# Antibody variants against a desulfoferrodoxin domain

The target is desulfoferrodoxin ferrous iron-binding domain-containing protein: MRFGEVLKTKANEGKEKHVPVIEIQRCAECGEDVVVIIVGKETPHPNTTEHHIKWIQLYGLKKDNQLLHLGTFGLGPVYTAPEVTAHLKTAELKTIFALAYCNIHGVWENSLEI

The starting Fv, with heavy (HC) and light (LC) chains each numbered sequentially: VH: QVQLQESGPGLVKPSETLSLTCTVSGFSDTRLGVHWVRQAPGKGLEWLGVINKKGRSYYNTPFTSRLTISVDTSKNQFSLKLSSVTAADTAVYYCARINVLDGDHWGQGTLVTVSS VL: EIVLTQSPDFQSVTPKEKVTITCRASQSVIIFLHWYQQKPDQSPKLLIKHASTLMSGIPSRFSGSGSGTDFTLTINSLEAEDAATYYCQQVYDRQFTFGQGTKLEIK

Backbone model:
């Protein structure tokens, strides 16, 4: 069994929205793109001591298929909303992956081809 | 709230230089640029270029020989100059800040007529 | 240069009909395509970002679909206020070009 076979995706969502939504503002004039990762964009995810998004991770797939880790963001329960903004150099990337970890419901993934 | 307003002369003679200013207020992110877009009467939108407050700019390729866009950061003013104008340059000229994370903001547009 | 070709150029439509407008790119723009609405004598307004995501405040009767080279804007139940010209725009490269536009009029 491979890791990607057990990651949860949009097809696994019920009432609670766990899939990290990946948004991007392309900005040639900036020199970098702005990438925003949000869990619970449409319907807020719980954010209590008992039930929260614990961390969000970003990965980038290069055009040559080398996978890069771009960042890991540990979130404080209750006090930190599950939303991350990153400024990324994307010219050599073709795909962005995001993982989000819910302490109750496990690890969820999404991707955005860019 | 971001607001943009175009200003400049409404009439320009052929072969002269069209010169416009866009004044921007409420600017929250200095990296995101201001776009210039024009629309000839009864025609579609034509993207001209973009520039940010640091002066980093890109032009629509057909305009690179005639078009200059610039910024005065102390006044939050963005300028457009289009040289050697003809009747084909008659259009409504817009400036816009397009932020898909926050929303788009457009000026009201200013008509420039190229006529003798 | 990426060229966007819209179809149709013009359409006369009856209220409550479903309307479909297409945009074809000369090369793949992945999802980096926007849709704008421009009502008569008004500035353009961003309706849909990244092929399919509605901007805040846009009625749910509007939808977008597609990726790569072929994109569609759909109005599921046309209202009289939707009479406007619609433009696609690619934001994939540094030449943020528009399609030629599709004008919708009410019959």
């Amino acid at each position: 069994m491979r890791f990607g076979e057990v990651l949860k995706t949009k097809a696994n969502e019920g009432k609670e929205k766990h899939v990290p939504v990946i948004e991007i503002q392309r900005c040639a004039e900036c020199g970098e793109d702005v990438v925003v990762i949000i869990v619970g964009k449409e319907t807020p995810h719980p954010n209590t001591t008992e039930h929260h998004i614990k961390w969000i991770q970003l990965y980038g797939l290069k055009k040559d298929n080398q996978l890069l880790h771009l960042g890991t963001f540990g979130l404080g329960p209750v006090y930190t909303a599950p939303e991350v903004t990153a400024h990324l150099k994307t010219a050599e990337l073709k795909t962005i992956f995001a993982l989000a970890y819910c302490n109750i419901h496990g690890v969820w993934e999404n991707s955005l081809e860019i | 709230q971001v607001q943009l307003q175009e200003s400049g002369p409404g009439l320009v003679k052929p072969s002269e230089t069209l010169s416009l200013t866009c004044t921007v207020s409420g600017f929250s992110d200095t990296r995101l640029g201001v776009h210039w877009v024009r629309q000839a009467p009864g025609k579609g939108l034509e993207w001209l270029g973009v520039i940010n407050k640091k002066g980093r700019s890109y032009y629509n390729t057909p305009f690179t020989s005639r078009l200059t866009i610039s910024v005065d950061t102390s006044k939050n003013q963005f300028s457009l100059k289009l040289s050697s104008v003809t009747a084909a340059d008659t259009a409504v000229y817009y400036c816009a800040r397009i932020n898909v994370l926050d929303g788009d903001h457009w000026g009201q547009g200013t008509l420039v007529t190229v006529s003798s | 240069e990426i060229v966007l070709t819209q179809s149709p150029d013009f359409q006369s439509v009856t209220p409550k009909e479903k309307v479909t407008i297409t945009c074809r790119a000369s090369q793949s723009v992945i999802i980096f395509l926007h849709w704008y609405q421009q009502k008569p004598d008004q500035s353009p307004k961003l309706l849909i970002k990244h092929a399919s995501t509605l901007m805040s405040g846009i009625p749910s009767r509007f939808s977008g679909s597609g990726s790569g080279t072929d994109f569609t804007l759909t109005i599921n139940s046309l209202e009289a206020e939707d009479a406007a010209t619609y433009y696609c725009q690619q934001v994939y490269d540094r030449q943020f070009t528009f399609g030629q536009g599709t004008k919708l009029e009410i019959k």

All structures and outcomes here come from computation, and none is measured in an experiment.

## The CDR3 loops and CDR-H2

In the starting design, HC L101 rests against target E23, Q25, V34 and V36, while HC N99 grazes target Q25 and LC V91 grazes target R26. Should you expect HC N99L, HC L101N and LC V91T together to leave binding intact, or change it?

Prediction: Change it, for the worse. The mutant cannot be placed reliably. Losing leucine's nonpolar contact with the target valines is one possible cause.

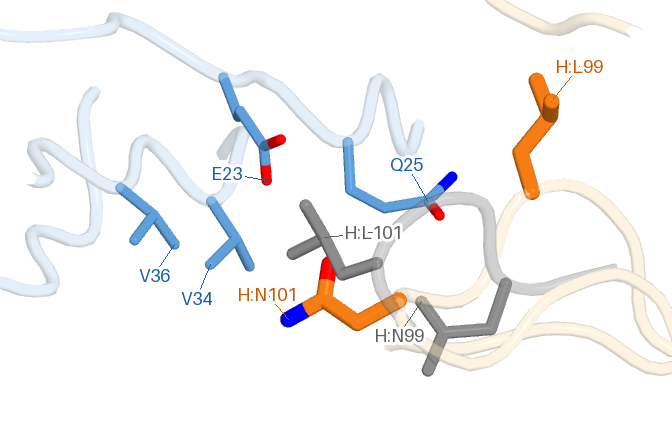
HC L101N and N99L overlaid on the earlier pose near target E23, Q25, V34 and V36, with old side chains gray, new ones orange and target residues blue. Here and below, any dashes link polar atoms that lie close in one sampled model; the text counts only contacts that most of the models share.

HC R56 lies against target E29. Does HC R56K improve binding?

Prediction: No; binding is neither better nor worse. The pose is uncertain, but keeping the positive charge may suffice.

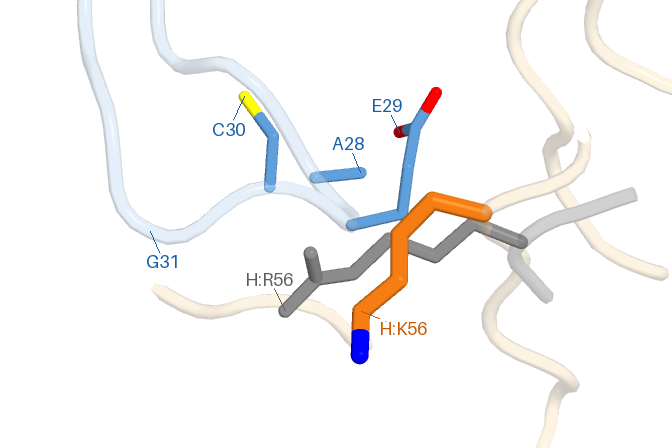
HC R56K beside target A28, E29, C30 and G31.

HC V50 contacts target E29, LC I30 contacts target E113 and I114, and the LC Y92 backbone hydrogen-bonds to target R26. What do HC V50T, LC I30N and LC Y92D mean for target engagement?

Prediction: Probably weaker engagement. No dependable pose emerges. All three replacements add polarity, which may cost nonpolar packing.

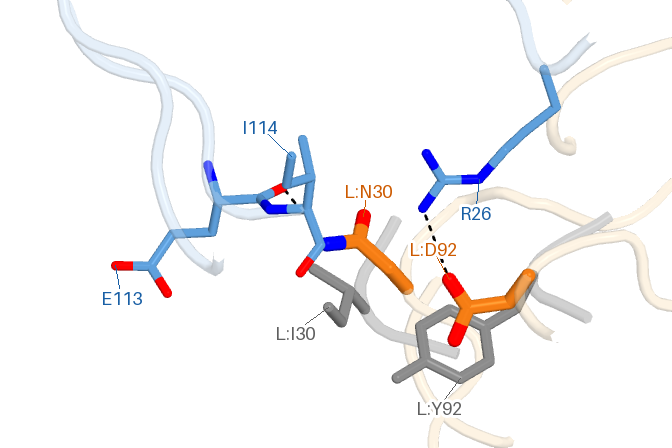
LC I30N and Y92D near target R26, E113 and I114.

Target E29 hydrogen-bonds to the HC G33 backbone and touches HC V50, while LC I31 skims target L112. Would HC G33H, HC V50Y and LC I31N preserve binding, or alter it?

Prediction: Alter it, for the worse. The new contacts are unresolved, though larger side chains could crowd target E29.

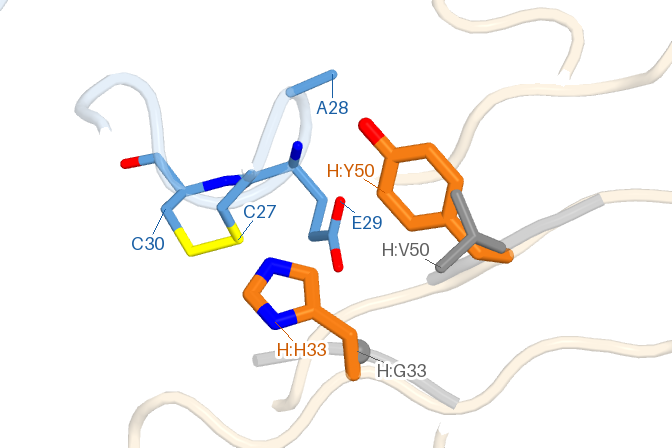
HC G33H and V50Y overlaid on the earlier pose near target C27 through C30.

## Around target I24 to E29

HC I98 only brushes target Q25. Is HC I98H an improvement?

Prediction: No, a regression. With no trustworthy pose, the contacts leave this unexplained.

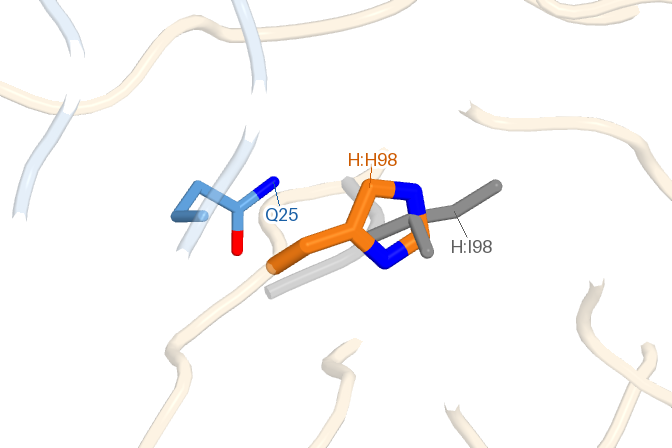
HC I98H beside target Q25.

LC F32 nestles against target I24, R26 and I114. How does LC F32E affect engagement?

Prediction: It probably weakens. The geometry is uncertain, but glutamate seems a poor substitute for a ring beside two isoleucines.

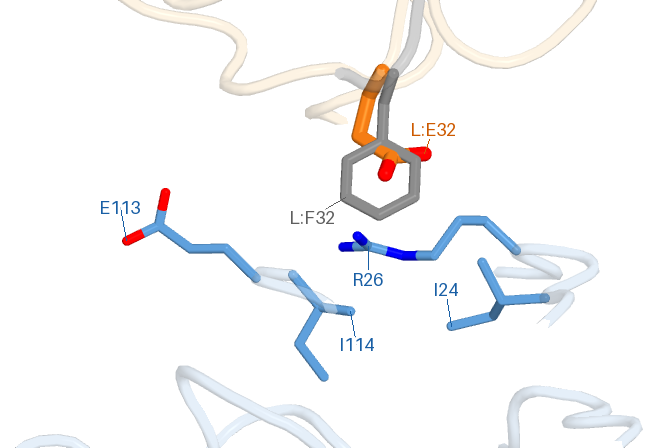
LC F32E overlaid on the earlier pose near target I24, R26, E113 and I114.

HC Y58 leans on target A28. Does HC Y58K leave binding intact, or change it?

Prediction: It changes greatly for the better, and this mutant becomes the running best. The lysine still meets target A28. LC R94 gains hydrogen bonds to target T90 and the C27 backbone, HC L101 trades target V36 for I24, and LC H50 loses its bond to the target I24 backbone. Positive charge near target E29 may help, although no salt bridge appears.

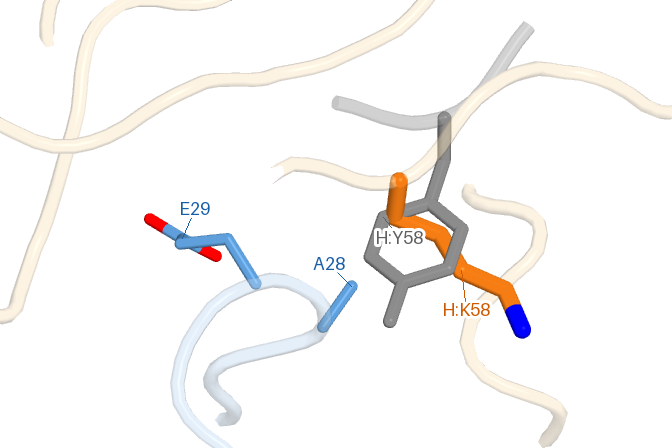
HC Y58K beside target A28 and E29.

## CDR-H1 and CDR-H3

The HC G33 backbone bonds to target E29, and HC L101 now covers target E23, I24, Q25 and V34. Do HC G33A and L101G improve on the running best?

Prediction: No, a large regression. No reliable pose results. Removing leucine's side chain may leave a gap, or alanine may disturb the backbone bond.

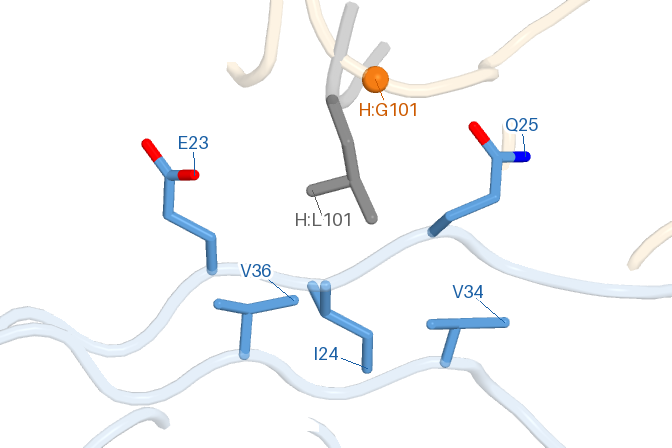
HC L101G overlaid on the earlier pose near target E23, I24, Q25, V34 and V36.

HC R31 touches and hydrogen-bonds to target H87, HC I98 grazes target Q25, and LC F96 contacts target R26 and A28. What follows for engagement from HC R31F, HC I98L and LC F96Y?

Prediction: Probably stronger engagement, and all three carry forward. HC F31 spreads over target C27, C30, E32 and H87, HC L98 still grazes target Q25, and LC Y96 hydrogen-bonds to the target R26 backbone. HC L101 regains target V36 and LC H50 its bond, while LC R94 loses its bond to target C27. Broader packing and tyrosine's hydroxyl could both contribute.

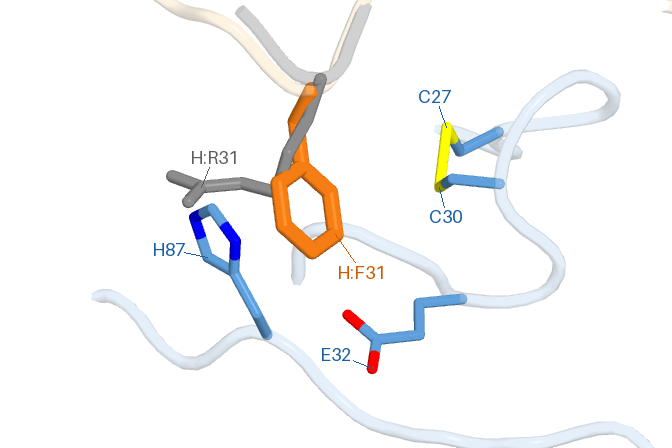
HC R31F among target C27, C30, E32 and H87.

## CDR-H2 and the light-chain contacts

HC R56 now only skims target E29 and C30, while LC V91 presses against target R26. Should HC R56K with LC V91D leave binding as it is?

Prediction: No, it changes for the better, giving a new running best. HC K56 skims target E29, and LC D91 lies against target R26. LC R94 recovers its bond to target C27 and reaches target G31, while LC Y96 loses its bond to target R26. Since HC R56K alone makes little difference in the starting design, aspartate's attraction to arginine is a plausible cause, though no salt bridge is modelled.

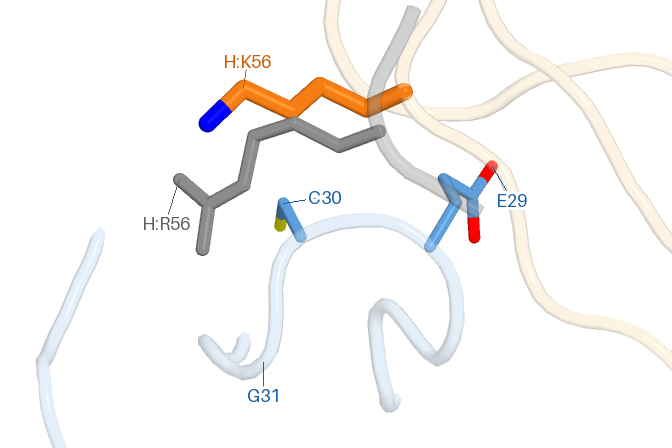
HC R56K near target E29, C30 and G31.

HC K56 brushes target E29, and LC K49 forms a salt bridge with target E23 but sits near the like-charged target K41. Do HC K56N and LC K49H improve binding?

Prediction: No; binding is about the same, and neither is kept. HC N56 settles against target E29, LC H49 makes no lasting contact, and HC L101 loses target V36. Reduced repulsion may offset the lost salt bridge.

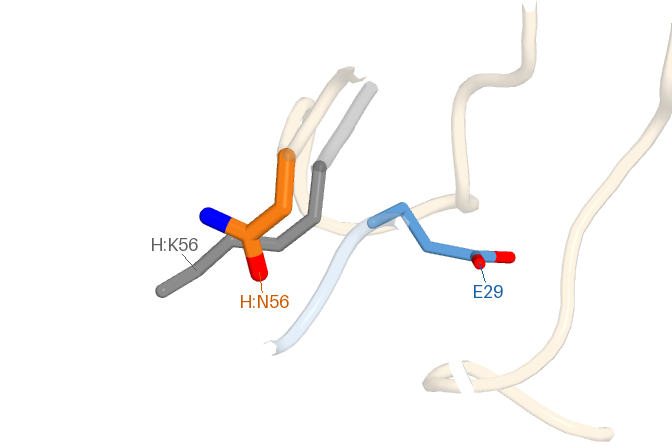
HC K56N beside target E29.

## Around target Q25, R26 and I114

LC F32 still adjoins target I24, R26 and I114. What is the consequence of LC F32N for engagement?

Prediction: Probably much weaker engagement. Asparagine scarcely reaches target R26 and loses both isoleucines, suggesting that this site needs a large nonpolar surface.

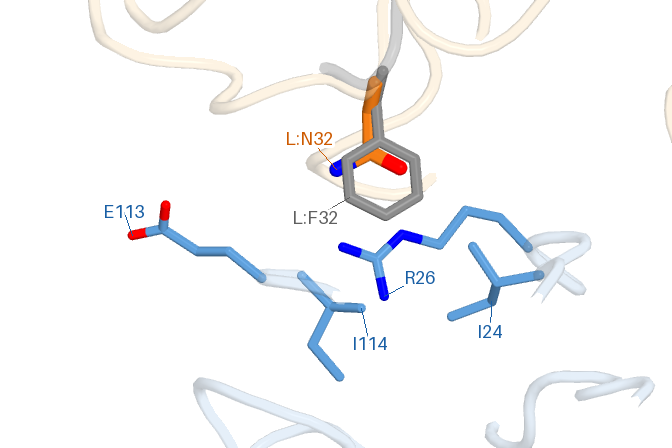
LC F32N near target I24, R26, E113 and I114.

HC K56 grazes target E29, while target R26 touches LC D91 and bonds to the LC Y92 backbone. Would HC K56Y, LC D91T and LC Y92W preserve binding, or change it?

Prediction: Change it, much for the worse. HC Y56 remains peripheral and LC T91 hardly meets target R26. LC W92 keeps the backbone bond and adds packing with target R26 and I114, but other binder residues lose packing against target I24, C27 and V36. The missing negative charge or the added bulk may be responsible.

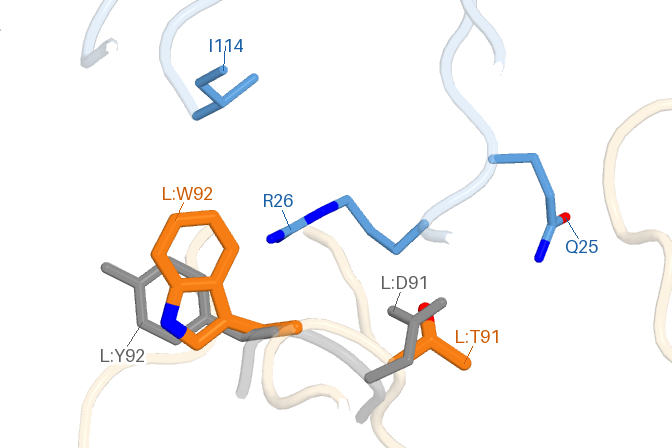
LC Y92W and D91T near target Q25, R26 and I114.

HC N99 skims target Q25, HC L101 spans target E23, I24, Q25, V34 and V36, and LC D91 meets target R26. Are HC N99D, HC L101W and LC D91G together an improvement?

Prediction: No, a large regression. Tryptophan retains leucine's partners, HC D99 contacts target Q25 but approaches the like-charged target E29, and LC G91 scarcely reaches target R26. LC Y96 also loses a hydrogen bond to target Q25. Repulsion, crowding and a less supported target R26 are all possible causes.

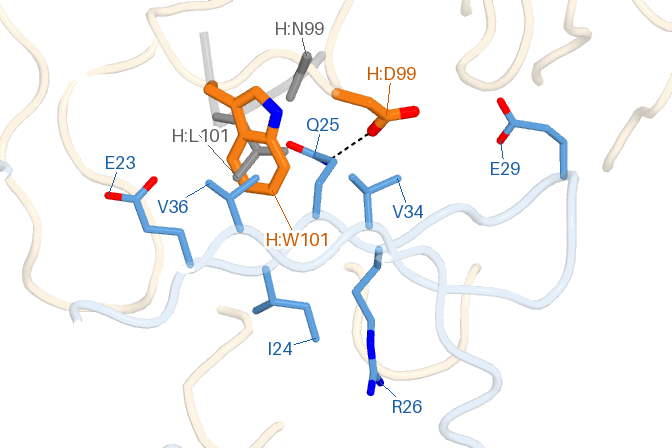
HC L101W and N99D near target E23 through R26, E29, V34 and V36.

With HC N99 grazing target Q25 and LC F32 against target I24, R26 and I114, how do HC N99Y and LC F32E affect engagement?

Prediction: It probably weakens. HC Y99 contacts target Q25 and hydrogen-bonds to target E29. LC E32 keeps target I24 and forms a salt bridge with target R26, but loses target I114. HC L32 and L101 both lose target V34. The new polar bonds apparently fail to repay the lost packing.

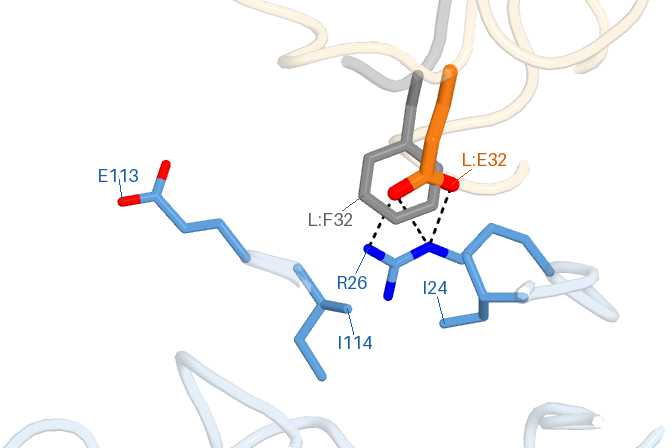
LC F32E near target I24, R26, E113 and I114.

## The whole interface

The best design overall, predicted to bind far better than the start, carries HC R31F, R56K, Y58K and I98L with LC V91D and F96Y: VH: QVQLQESGPGLVKPSETLSLTCTVSGFSDTFLGVHWVRQAPGKGLEWLGVINKKGKSKYNTPFTSRLTISVDTSKNQFSLKLSSVTAADTAVYYCARLNVLDGDHWGQGTLVTVSS VL: EIVLTQSPDFQSVTPKEKVTITCRASQSVIIFLHWYQQKPDQSPKLLIKHASTLMSGIPSRFSGSGSGTDFTLTINSLEAEDAATYYCQQDYDRQYTFGQGTKLEIK

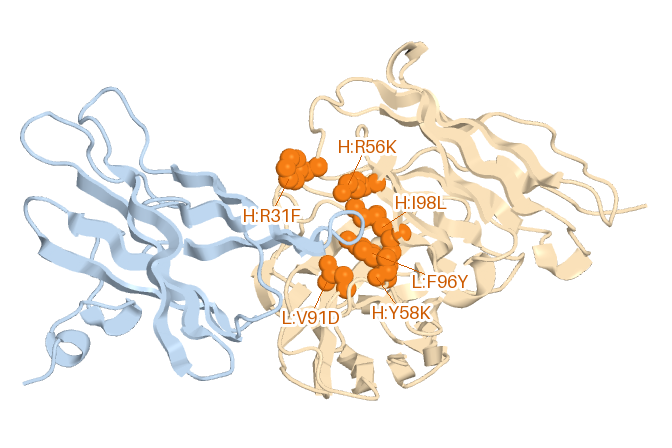
The final complex, with the target pale blue, the binder pale orange and side chains that differ from the start as orange spheres.

The predictions favor nonpolar packing at the center: phenylalanine at LC 32 against target I24, R26 and I114, and probably leucine at HC 101 over target V34 and V36. Backbone hydrogen bonds from HC G33, HC V100 and LC Y92 hold target E29, Q25 and R26 respectively, while LC R94 adds hydrogen bonds and a salt bridge to target D33.

Around this center, they clearly favor lysine over tyrosine at HC 58. Phenylalanine at HC 31, aspartate at LC 91 and tyrosine at LC 96 have support only from combined replacements, and HC 56 appears tolerant.

They disfavor glutamate or asparagine at LC 32 and histidine at HC 98 and, less certainly, enlarging HC G33 or replacing HC N99 or LC D91. Added contacts bring no predicted benefit in mutants that give up much of the existing packing.